User: The Bola-like protein from Oomycota presents a helix rich in positive charge beside strands with exposed backbone and nonpolar side chains. How can an antibody Fv suit both surfaces?

Target: MWGALRRGLTPSQRSSSQGLSAMRRMLSTKSEAELAMQASLESQLEATHVKVLDVSGGCGAMYDIEIVSPRFVGQSRVKQHRMVNEALKNEIKEMHGLTIRTLTPEQFAAKQ

Starting Fv: VH: QITLKESGPTLVKPTQTLTLTCTVSGFSLTFTTVHWIRQPPGKALEWLGVIYYDGEIDYNAAFMSRLTITKDNSKNQVVLTMNNMDPVDTATYYCAREDMIILEIAYWGQGTLVTVSS VL: DIQMTQSPSSLSASVGDRVTITCKASQDIENNVAWYQQKPGKAPKLLIYDASTRQTGVPDRFSGSGYGTDFTFTISSLQPEDIATYFCQQSYNEYRTFGQGTKLEIK

Modelled complex:
């Protein structure tokens, strides 16, 4: 059961022999793109927790993002996601897929 | 190729429960948000609800007392259950996928007409 | 609850005409409007999102504009294959609301 861990993508998401090398890289070292997106979200949305993960094996095609921000308070889920998409508008143009989990600080605290 | 296909009964009697299955292919339900929408003949589209990629659900308040949406990611299926059907519920029912980047309902099933009559 | 009031309900126009359809939201929804085309017997097809952005593969004769509460959808030069019903839809929140549609016919 991998859903209880907040540190990254589960190893079972990669079923090929090539996935082992990419999975090791994701677990031990964040890419420059992942770090840049994290910094942008922290800056533009005052995020208090950000996790950006390349889930395409390091190709930069698909990302999974978890973000906590006080700016999400009182906003619908779709507006929260639009705020993230706007903050990452230049990066999104190059993506094929994106999943976003948005949480208020209260929601995040309740999950701890 | 992204596809969604609605299946289930086409004729339901008043008071019966409708169950429709949306079978998807070309994408993973684990990462995808799916909506249910219906259209009575000659009338406007009515949004029924949405099941998000993480399993959370929002329902149209007008229908939530009789409506249940579930999914099984491993079977590529999203299921709509609507209790206590009435002739006014006669409509074409669609399942549809939200585009993950533009956040609009972009990929629609062909729809299935459900007629509610004695 | 956000209502979308669409006009006209039906419209008859000639090939080559400029066609305009309007949609009014009951509250400020920013640019969060999509426009759909539904041909007889078919599912709706997304044409425009974010009030003015064309979906991939949509001909450039289709356009949209507006912000806030008043939105316009335009076909710059009507073609025979454009016979359809057109809908606006708000996506300001999770609760999607459609206009009642405009049935477009070629005269």
């Amino acid at each position: 059961m991998w859903g209880a861990l907040r540190r990254g993508l589960t190893p079972s998401q990669r079923s090929s022999s090539q996935g082992l090398s990419a999975m090791r890289r994701m677990l031990s070292t964040k890419s420059e793109a992942e770090l840049a997106m994290q910094a942008s979200l922290e800056s533009q949305l005052e995020a208090t927790h950000v996790k950006v993960l390349d889930v395409s094996g390091g190709c930069g095609a698909m990302y999974d993002i978890e973000i906590v921000s006080p700016r999400f308070v009182g906003q619908s889920r779709v507006k929260q996601h639009r705020m993230v998409n706007e903050a990452l508008k230049n990066e999104i143009k190059e993506m094929h897929g994106l999943t976003i989990r948005t949480l208020t600080p209260e929601q995040f605290a309740a999950k701890q | 190729q992204i596809t969604l296909k609605e299946s289930g009964p086409t004729l339901v009697k008043p008071t019966q429960t409708l169950t429709l299955t949306c079978t998807v292919s070309g994408f993973s339900l684990t990462f995808t948000t799916v909506h249910w929408i219906r259209q009575p003949p000659g009338k406007a589209l009515e949004w029924l609800g949405v099941i998000y990629y993480d399993g959370e659900i929002d329902y149209n308040a007008a229908f939530m007392s009789r409506l249940t949406i579930t999914k099984d990611n491993s079977k590529n299926q999203v299921v709509l259950t609507m209790n206590n059907m009435d002739p006014v519920d006669t409509a074409t029912y669609y399942c549809a996928r939200e585009d993950m980047i533009i956040l609009e309902i972009a990929y629609w099933g062909q729809g299935t007409l459900v007629t509610v009559s004695s | 609850d956000i209502q979308m009031t669409q006009s006209p309900s039906s419209l008859s126009a000639s090939v080559g005409d400029r066609v305009t359809i309007t949609c009014k939201a009951s509250q400020d929804i920013e640019n969060n409007v999509a426009w759909y085309q539904q041909k007889p017997g078919k599912a709706p097809k997304l044409l425009i999102y974010d009030a003015s952005t064309r979906q991939t593969g949509v001909p450039d004769r289709f356009s949209g504009s507006g912000y806030g509460t008043d939105f316009t959808f335009t076909i710059s030069s009507l073609q025979p294959e454009d016979i359809a019903t057109y809908f606006c839809q708000q996506s300001y929140n999770e609760y999607r609301t459609f206009g009642q549609g405009t049935k477009l016919e070629i005269k």

Expert: Charged groups and backbone generally need polar partners when buried, while nonpolar patches need a close fit. All structures and outcomes here are computed, so each verdict rests on a prediction rather than a measurement.

Each candidate is compared with the reference, the best design so far. Binder residues are marked VH or VL, and all others belong to the target. Numbering runs sequentially along each chain.

User: What does VL Glu94Ala do?

Expert: This CDR-L3 glutamate rests against target Ser76 and Arg77 and hydrogen-bonds to the backbone of Arg77 and Val78. Alanine is predicted to weaken binding. No reliable pose emerges, so its contacts are unknown, but a methyl group cannot accept those hydrogen bonds, which may explain the loss.

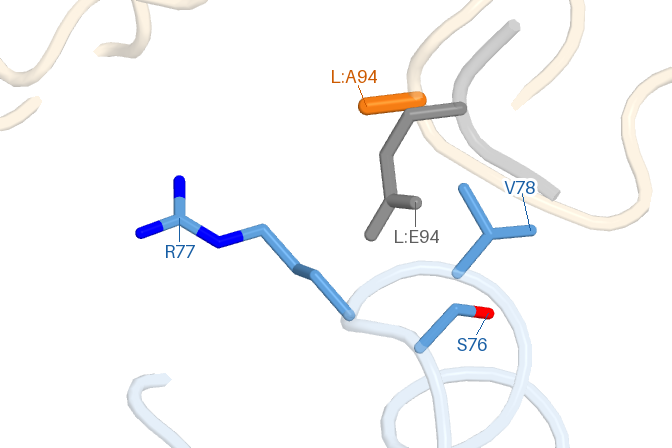
VL Glu94Ala with target Ser76, Arg77 and Val78, showing the old side chain in gray, the new in orange and the target's residues in blue. Throughout, dashed lines are the polar contacts of just the one model drawn; the text counts only contacts that most of the models share.

User: And next door, VL Asn93Gly?

Expert: The asparagine only grazes target Ser76 and Val78. The mutation is predicted to be harmful. Glycine grazes the same pair, while VH Tyr53 loses a hydrogen bond to the Arg101 backbone and VL Asn32 stops packing against Arg82. Glycine may make the loop too flexible.

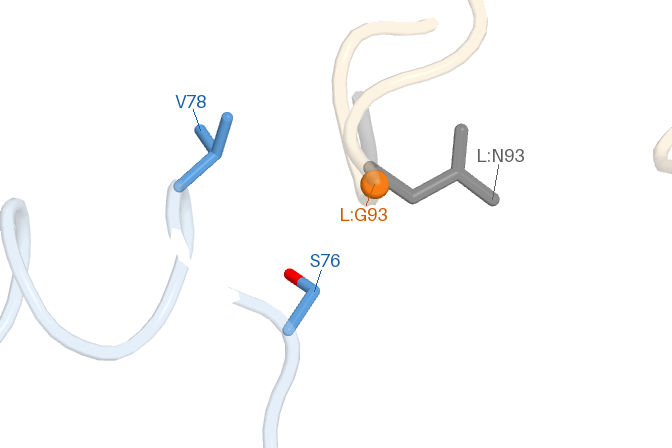
VL Asn93Gly beside target Ser76 and Val78.

User: What about VL Asn93Tyr?

Expert: Replacing the same lightly engaged asparagine with tyrosine is predicted to be harmless, and the starting design remains the reference. The ring also just brushes Ser76 and Val78. The bond to Arg101 disappears here too, so that loss alone is unlikely to explain the glycine result.

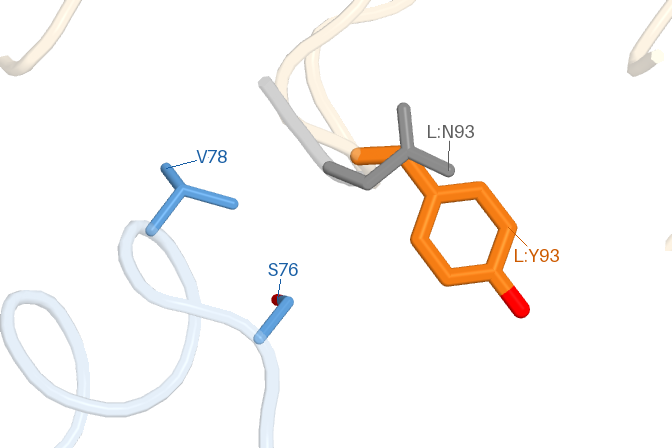
VL Asn93Tyr beside target Ser76 and Val78.

User: How does VH Tyr52Trp fare?

Expert: In CDR-H2, this tyrosine lies against target Arg77. Tryptophan is predicted to strengthen binding, and this candidate becomes the reference. The larger ring reaches Val78 as well as Arg77, probably covering the helix better. Elsewhere, VH Tyr53 gains His81 and VH Ile101 gains Met95 and His96, although VH Met100 leaves Gly97 and VH Glu104 loses its salt bridge to Arg82.

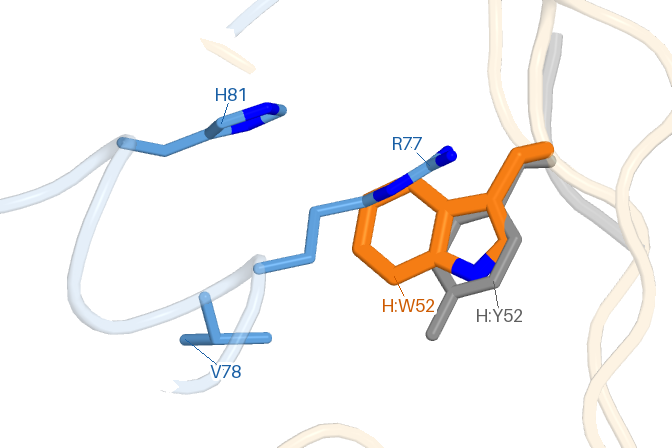
VH Tyr52Trp with target Arg77, Val78 and His81.

User: What happens with VL Ser91Asp?

Expert: This CDR-L3 serine hydrogen-bonds to target Arg82 through both backbone and side chain. Aspartate is predicted to be damaging. It keeps the backbone bond and forms a salt bridge, but packing is lost between VL Asn32 and Arg82 and between VH Tyr53 and Ile100. The charge pair may not repay the cost of fitting a larger group here.

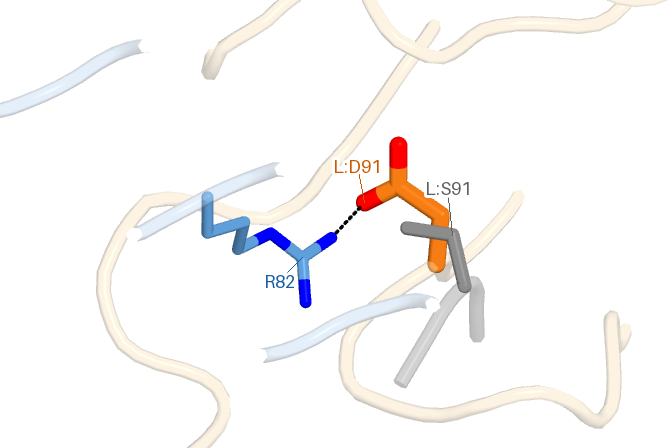
VL Ser91Asp next to target Arg82.

User: And VH Thr32Phe?

Expert: The threonine, in CDR-H1, has no consistent contact with the target. Phenylalanine is predicted to strengthen binding greatly and is carried forward. It only skims His96 and Gly97, but neighbouring VH Phe31 now meets Val55, Met62 and Gly97. The benefit may therefore be indirect, through a reseated loop. It comes despite VH Tyr53 losing its packing against Ile100 and Arg101, and VH Glu56 its salt bridge to Arg77.

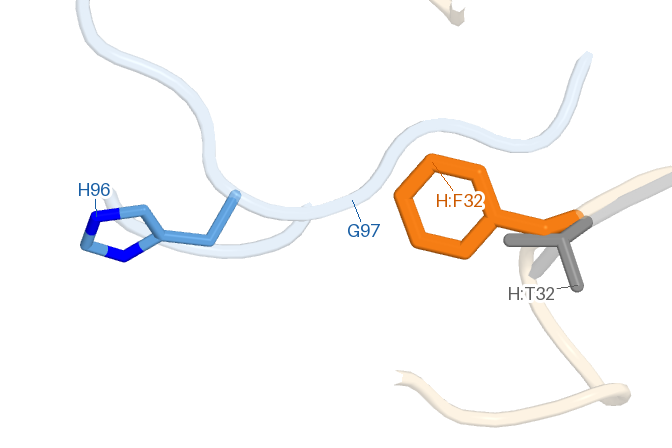
VH Thr32Phe near target His96 and Gly97, with the old binder laid onto the new pose.

User: What does VH Tyr53His change?

Expert: This CDR-H2 tyrosine now touches target Thr99 and hydrogen-bonds to the Ile100 backbone. Binding is predicted to weaken with histidine. It retains both interactions and also packs against Ile100, while Thr99 gains a bond to the VH Thr30 backbone and loses contact with VH Phe31. These contacts do not clearly explain the result.

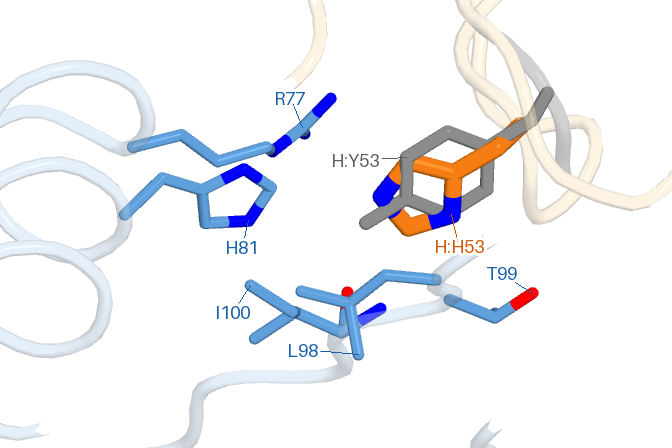
VH Tyr53His among target Arg77, His81, Leu98, Thr99 and Ile100.

User: How about VL Ser91Gln?

Expert: The serine still holds target Arg82 through backbone and hydroxyl. Glutamine is predicted to be severely damaging. It preserves both kinds of bond and reaches Val78, and VH Glu56 regains its salt bridge to Arg77. Added contacts need not mean a better fit: the longer side chain may crowd this spot.

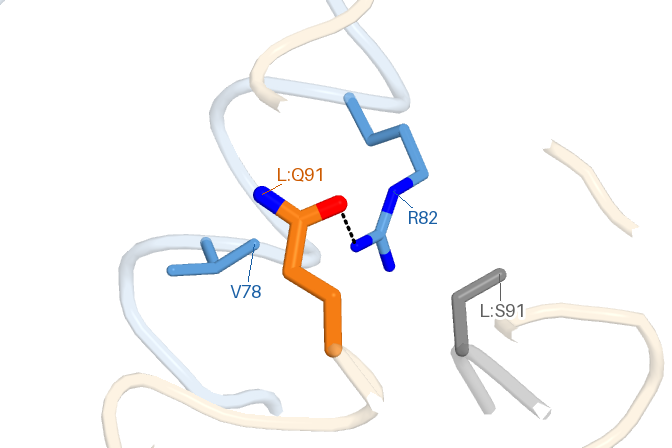
VL Ser91Gln with target Val78 and Arg82.

User: And VL Ser91Asn?

Expert: This puts a shorter amide in place of the serine bonded to Arg82. It is predicted to weaken binding, though less than glutamine does. The hydrogen bonds persist, so the contacts offer no explanation, but size is again a plausible one.

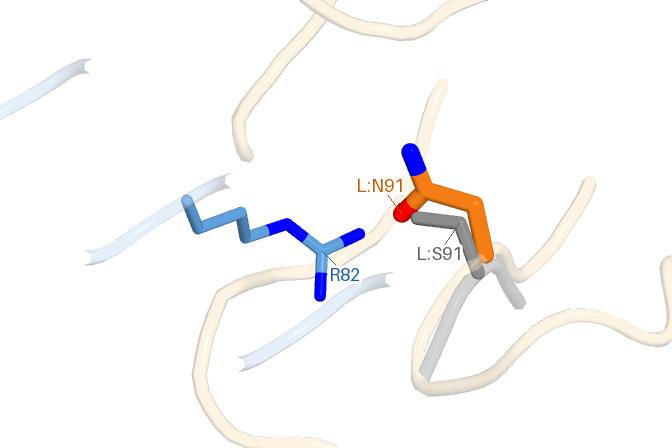
VL Ser91Asn next to target Arg82.

User: What does VL Ser91Asp do now that VH Phe32 is present?

Expert: The serine's bonds to Arg82 are the same as before, and aspartate is again predicted to be harmful. The backbone bond and salt bridge form, this time with no losses elsewhere. That suggests a local cost, with serine fitting better than any of these larger replacements.

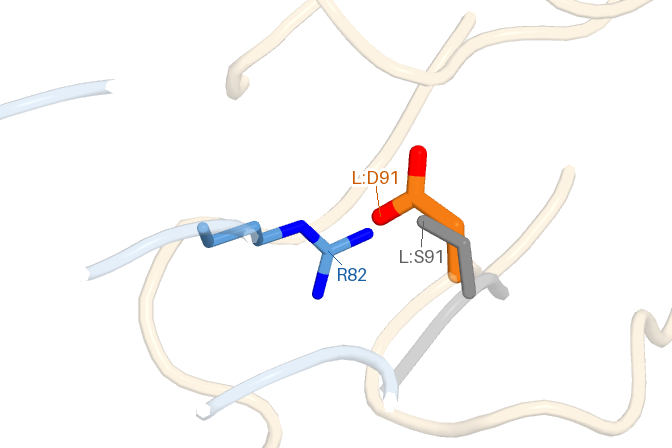
VL Ser91Asp with target Arg82.

User: What about VH Asp54Trp?

Expert: This CDR-H2 aspartate forms a salt bridge with target Arg77. The swap is predicted to be damaging. Tryptophan lies against Arg77 and His81, but VH Trp52 and VL Glu94 both lose their packing with Arg77, and VL Arg96 comes close to the similarly charged Arg82. Extra surface probably cannot replace a negative charge beside this basic helix.

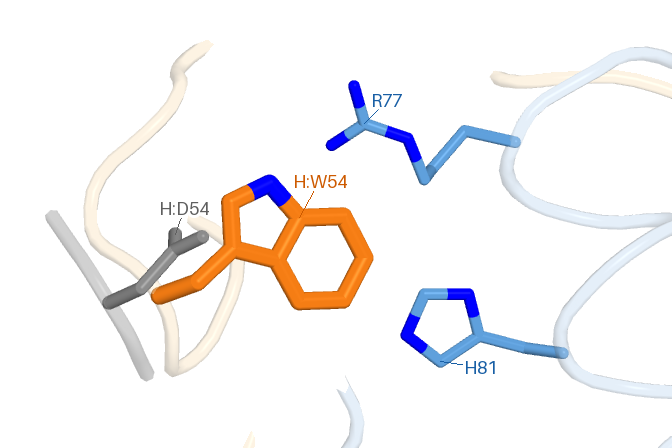
VH Asp54Trp with target Arg77 and His81.

User: How does VH Phe31His turn out?

Expert: This CDR-H1 ring covers target Val55, Met62, Gly97 and Thr99. Histidine is predicted to weaken binding sharply. Of those partners only Thr99 remains, and VH Met100 loses its hold on Asn85, Met95 and Gly97, although the VL Tyr92 backbone gains a bond to Arg82. A smaller, more polar ring seems poorly suited to this largely nonpolar patch.

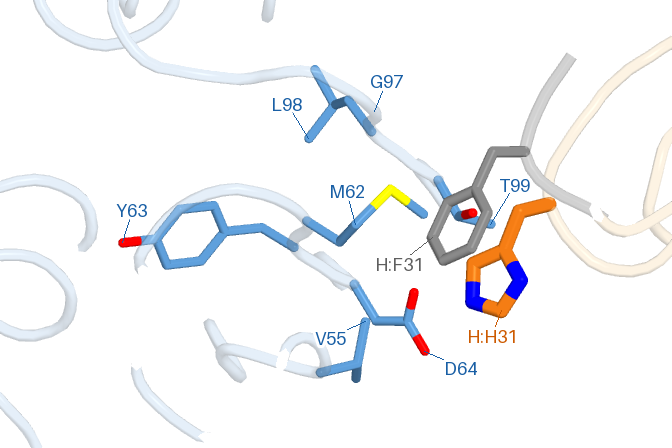
VH Phe31His with target residues including Val55, Met62, Gly97 and Thr99.

User: And VH Met100Phe?

Expert: From CDR-H3, the methionine lies along target Met95, His96, Gly97 and Leu98, with its backbone bonded to Asn85. Phenylalanine is predicted to be advantageous and joins the reference. It keeps those contacts and adds Ile92, while VH Phe31 gives up Gly97. The broad, rigid ring probably fills the space between helix and strand more fully.

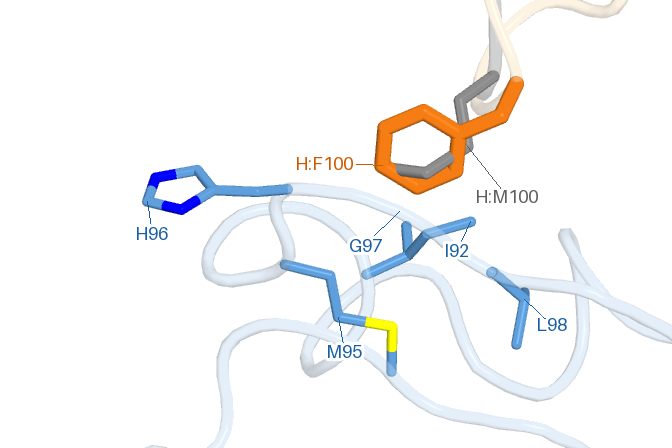
VH Met100Phe among target Ile92, Met95, His96, Gly97 and Leu98.

User: What is the effect of VL Asn32Tyr?

Expert: This CDR-L1 asparagine both hydrogen-bonds to target Arg82 and rests against it. Tyrosine is predicted to be tolerated, with no clear gain, so asparagine stays. The hydrogen bond goes while the packing remains; perhaps a ring against the arginine makes up the difference.

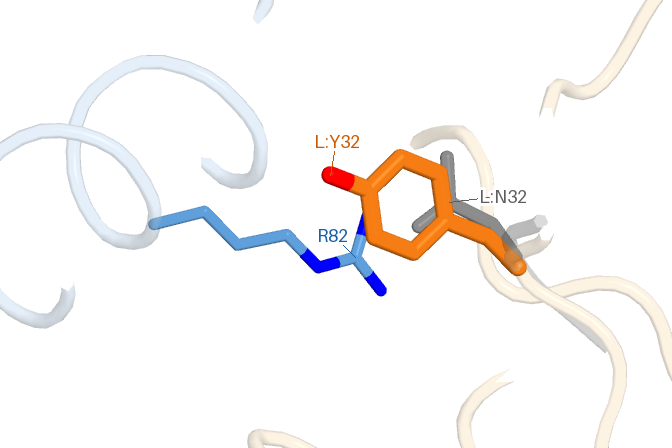
VL Asn32Tyr beside target Arg82.

User: What about VH Tyr53Thr?

Expert: In the current reference, the tyrosine contacts target His81 and Thr99 and bonds to the Ile100 backbone. Predicted binding is about unchanged, and tyrosine is retained. Threonine keeps the Thr99 contact and the Ile100 bond. Among other shifts, the backbones of VH Thr30 and VH Phe31 gain bonds to Thr99 and Leu98 respectively, while VL Glu94 loses its bond to Val78. These may balance out, though why histidine fares worse remains unclear.

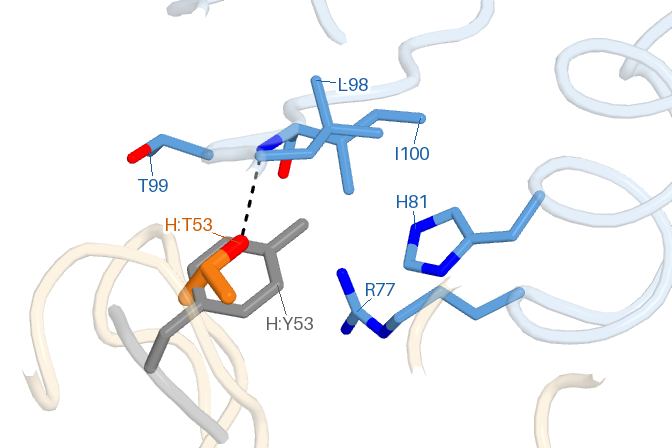
VH Tyr53Thr among target Arg77, His81, Leu98, Thr99 and Ile100.

User: And VH Ile101Val?

Expert: This CDR-H3 isoleucine touches target Ile92 and bonds to Asn85 through its backbone. Valine is predicted to be harmless but no better, leaving the reference as it is. Both interactions survive, so the extra carbon of isoleucine seems to matter little.

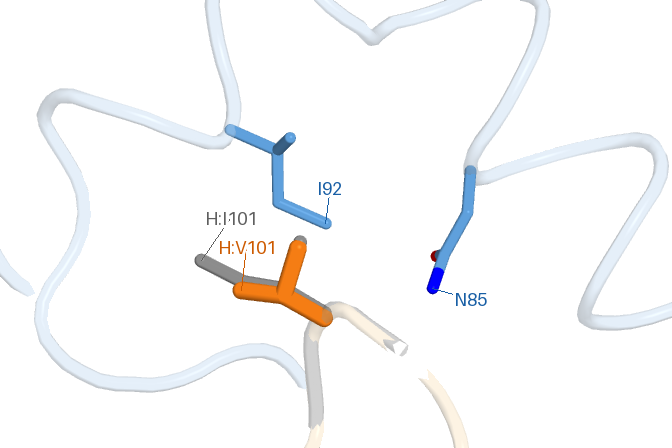
VH Ile101Val with target Asn85 and Ile92.

User: How does VH Phe100Ile compare?

Expert: The phenylalanine spans target Ile92 and Met95 through Leu98, with its backbone bonded to Asn85. Isoleucine is predicted to be harmful. The backbone bond holds, but packing shrinks to Gly97, which VH Phe31 and VH Phe32 now also press against. The shorter, branched side chain probably lacks the reach this patch needs.

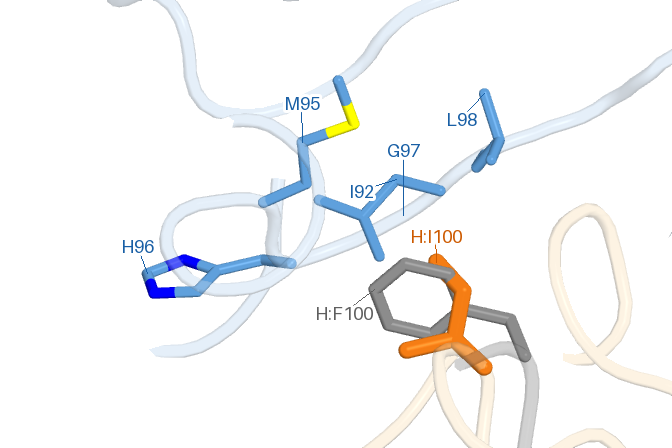
VH Phe100Ile among target Ile92, Met95, His96, Gly97 and Leu98.

User: Which candidate is best overall?

Expert: The one combining VH Tyr52Trp, VH Thr32Phe and VH Met100Phe. It is predicted to bind far more strongly than the starting design, and its interface is modelled with confidence.

Its sequence: VH: QITLKESGPTLVKPTQTLTLTCTVSGFSLTFFTVHWIRQPPGKALEWLGVIWYDGEIDYNAAFMSRLTITKDNSKNQVVLTMNNMDPVDTATYYCAREDFIILEIAYWGQGTLVTVSS VL: DIQMTQSPSSLSASVGDRVTITCKASQDIENNVAWYQQKPGKAPKLLIYDASTRQTGVPDRFSGSGYGTDFTFTISSLQPEDIATYFCQQSYNEYRTFGQGTKLEIK

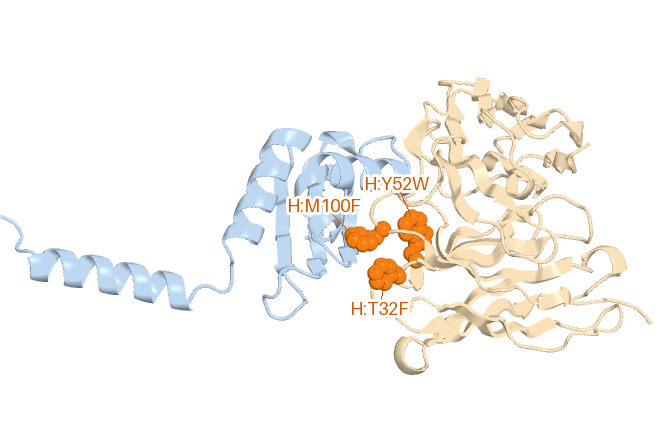
The whole final complex, with the target pale blue, the binder pale orange and the side chains that differ from the start as orange spheres.

User: What does this target want from a binder?

Expert: The predictions favor large aromatic side chains at the main packing sites: VH Phe31 on target Val55, Met62 and Thr99, VH Phe100 across Ile92 and Met95 through Leu98, and VH Trp52 against Arg77, Val78 and His81. VH Phe32 appears to help indirectly.

Along the basic helix they favor polar partners: VH Asp54 for Arg77, VL Glu94 for the backbone of Arg77 and Val78, and the small VL Ser91 for Arg82. VL Glu30 also pairs with Lys79, though no candidate tests it. There is some latitude, with tyrosine tolerated at VL 32 or VL 93, threonine at VH 53 and valine at VH 101.

They disfavor enlarging VL Ser91, even to gain a salt bridge, and trading the acids at VH 54 or VL 94 for nonpolar residues. They also argue against glycine at VL 93, histidine at VH 31 or VH 53, and isoleucine at VH 100.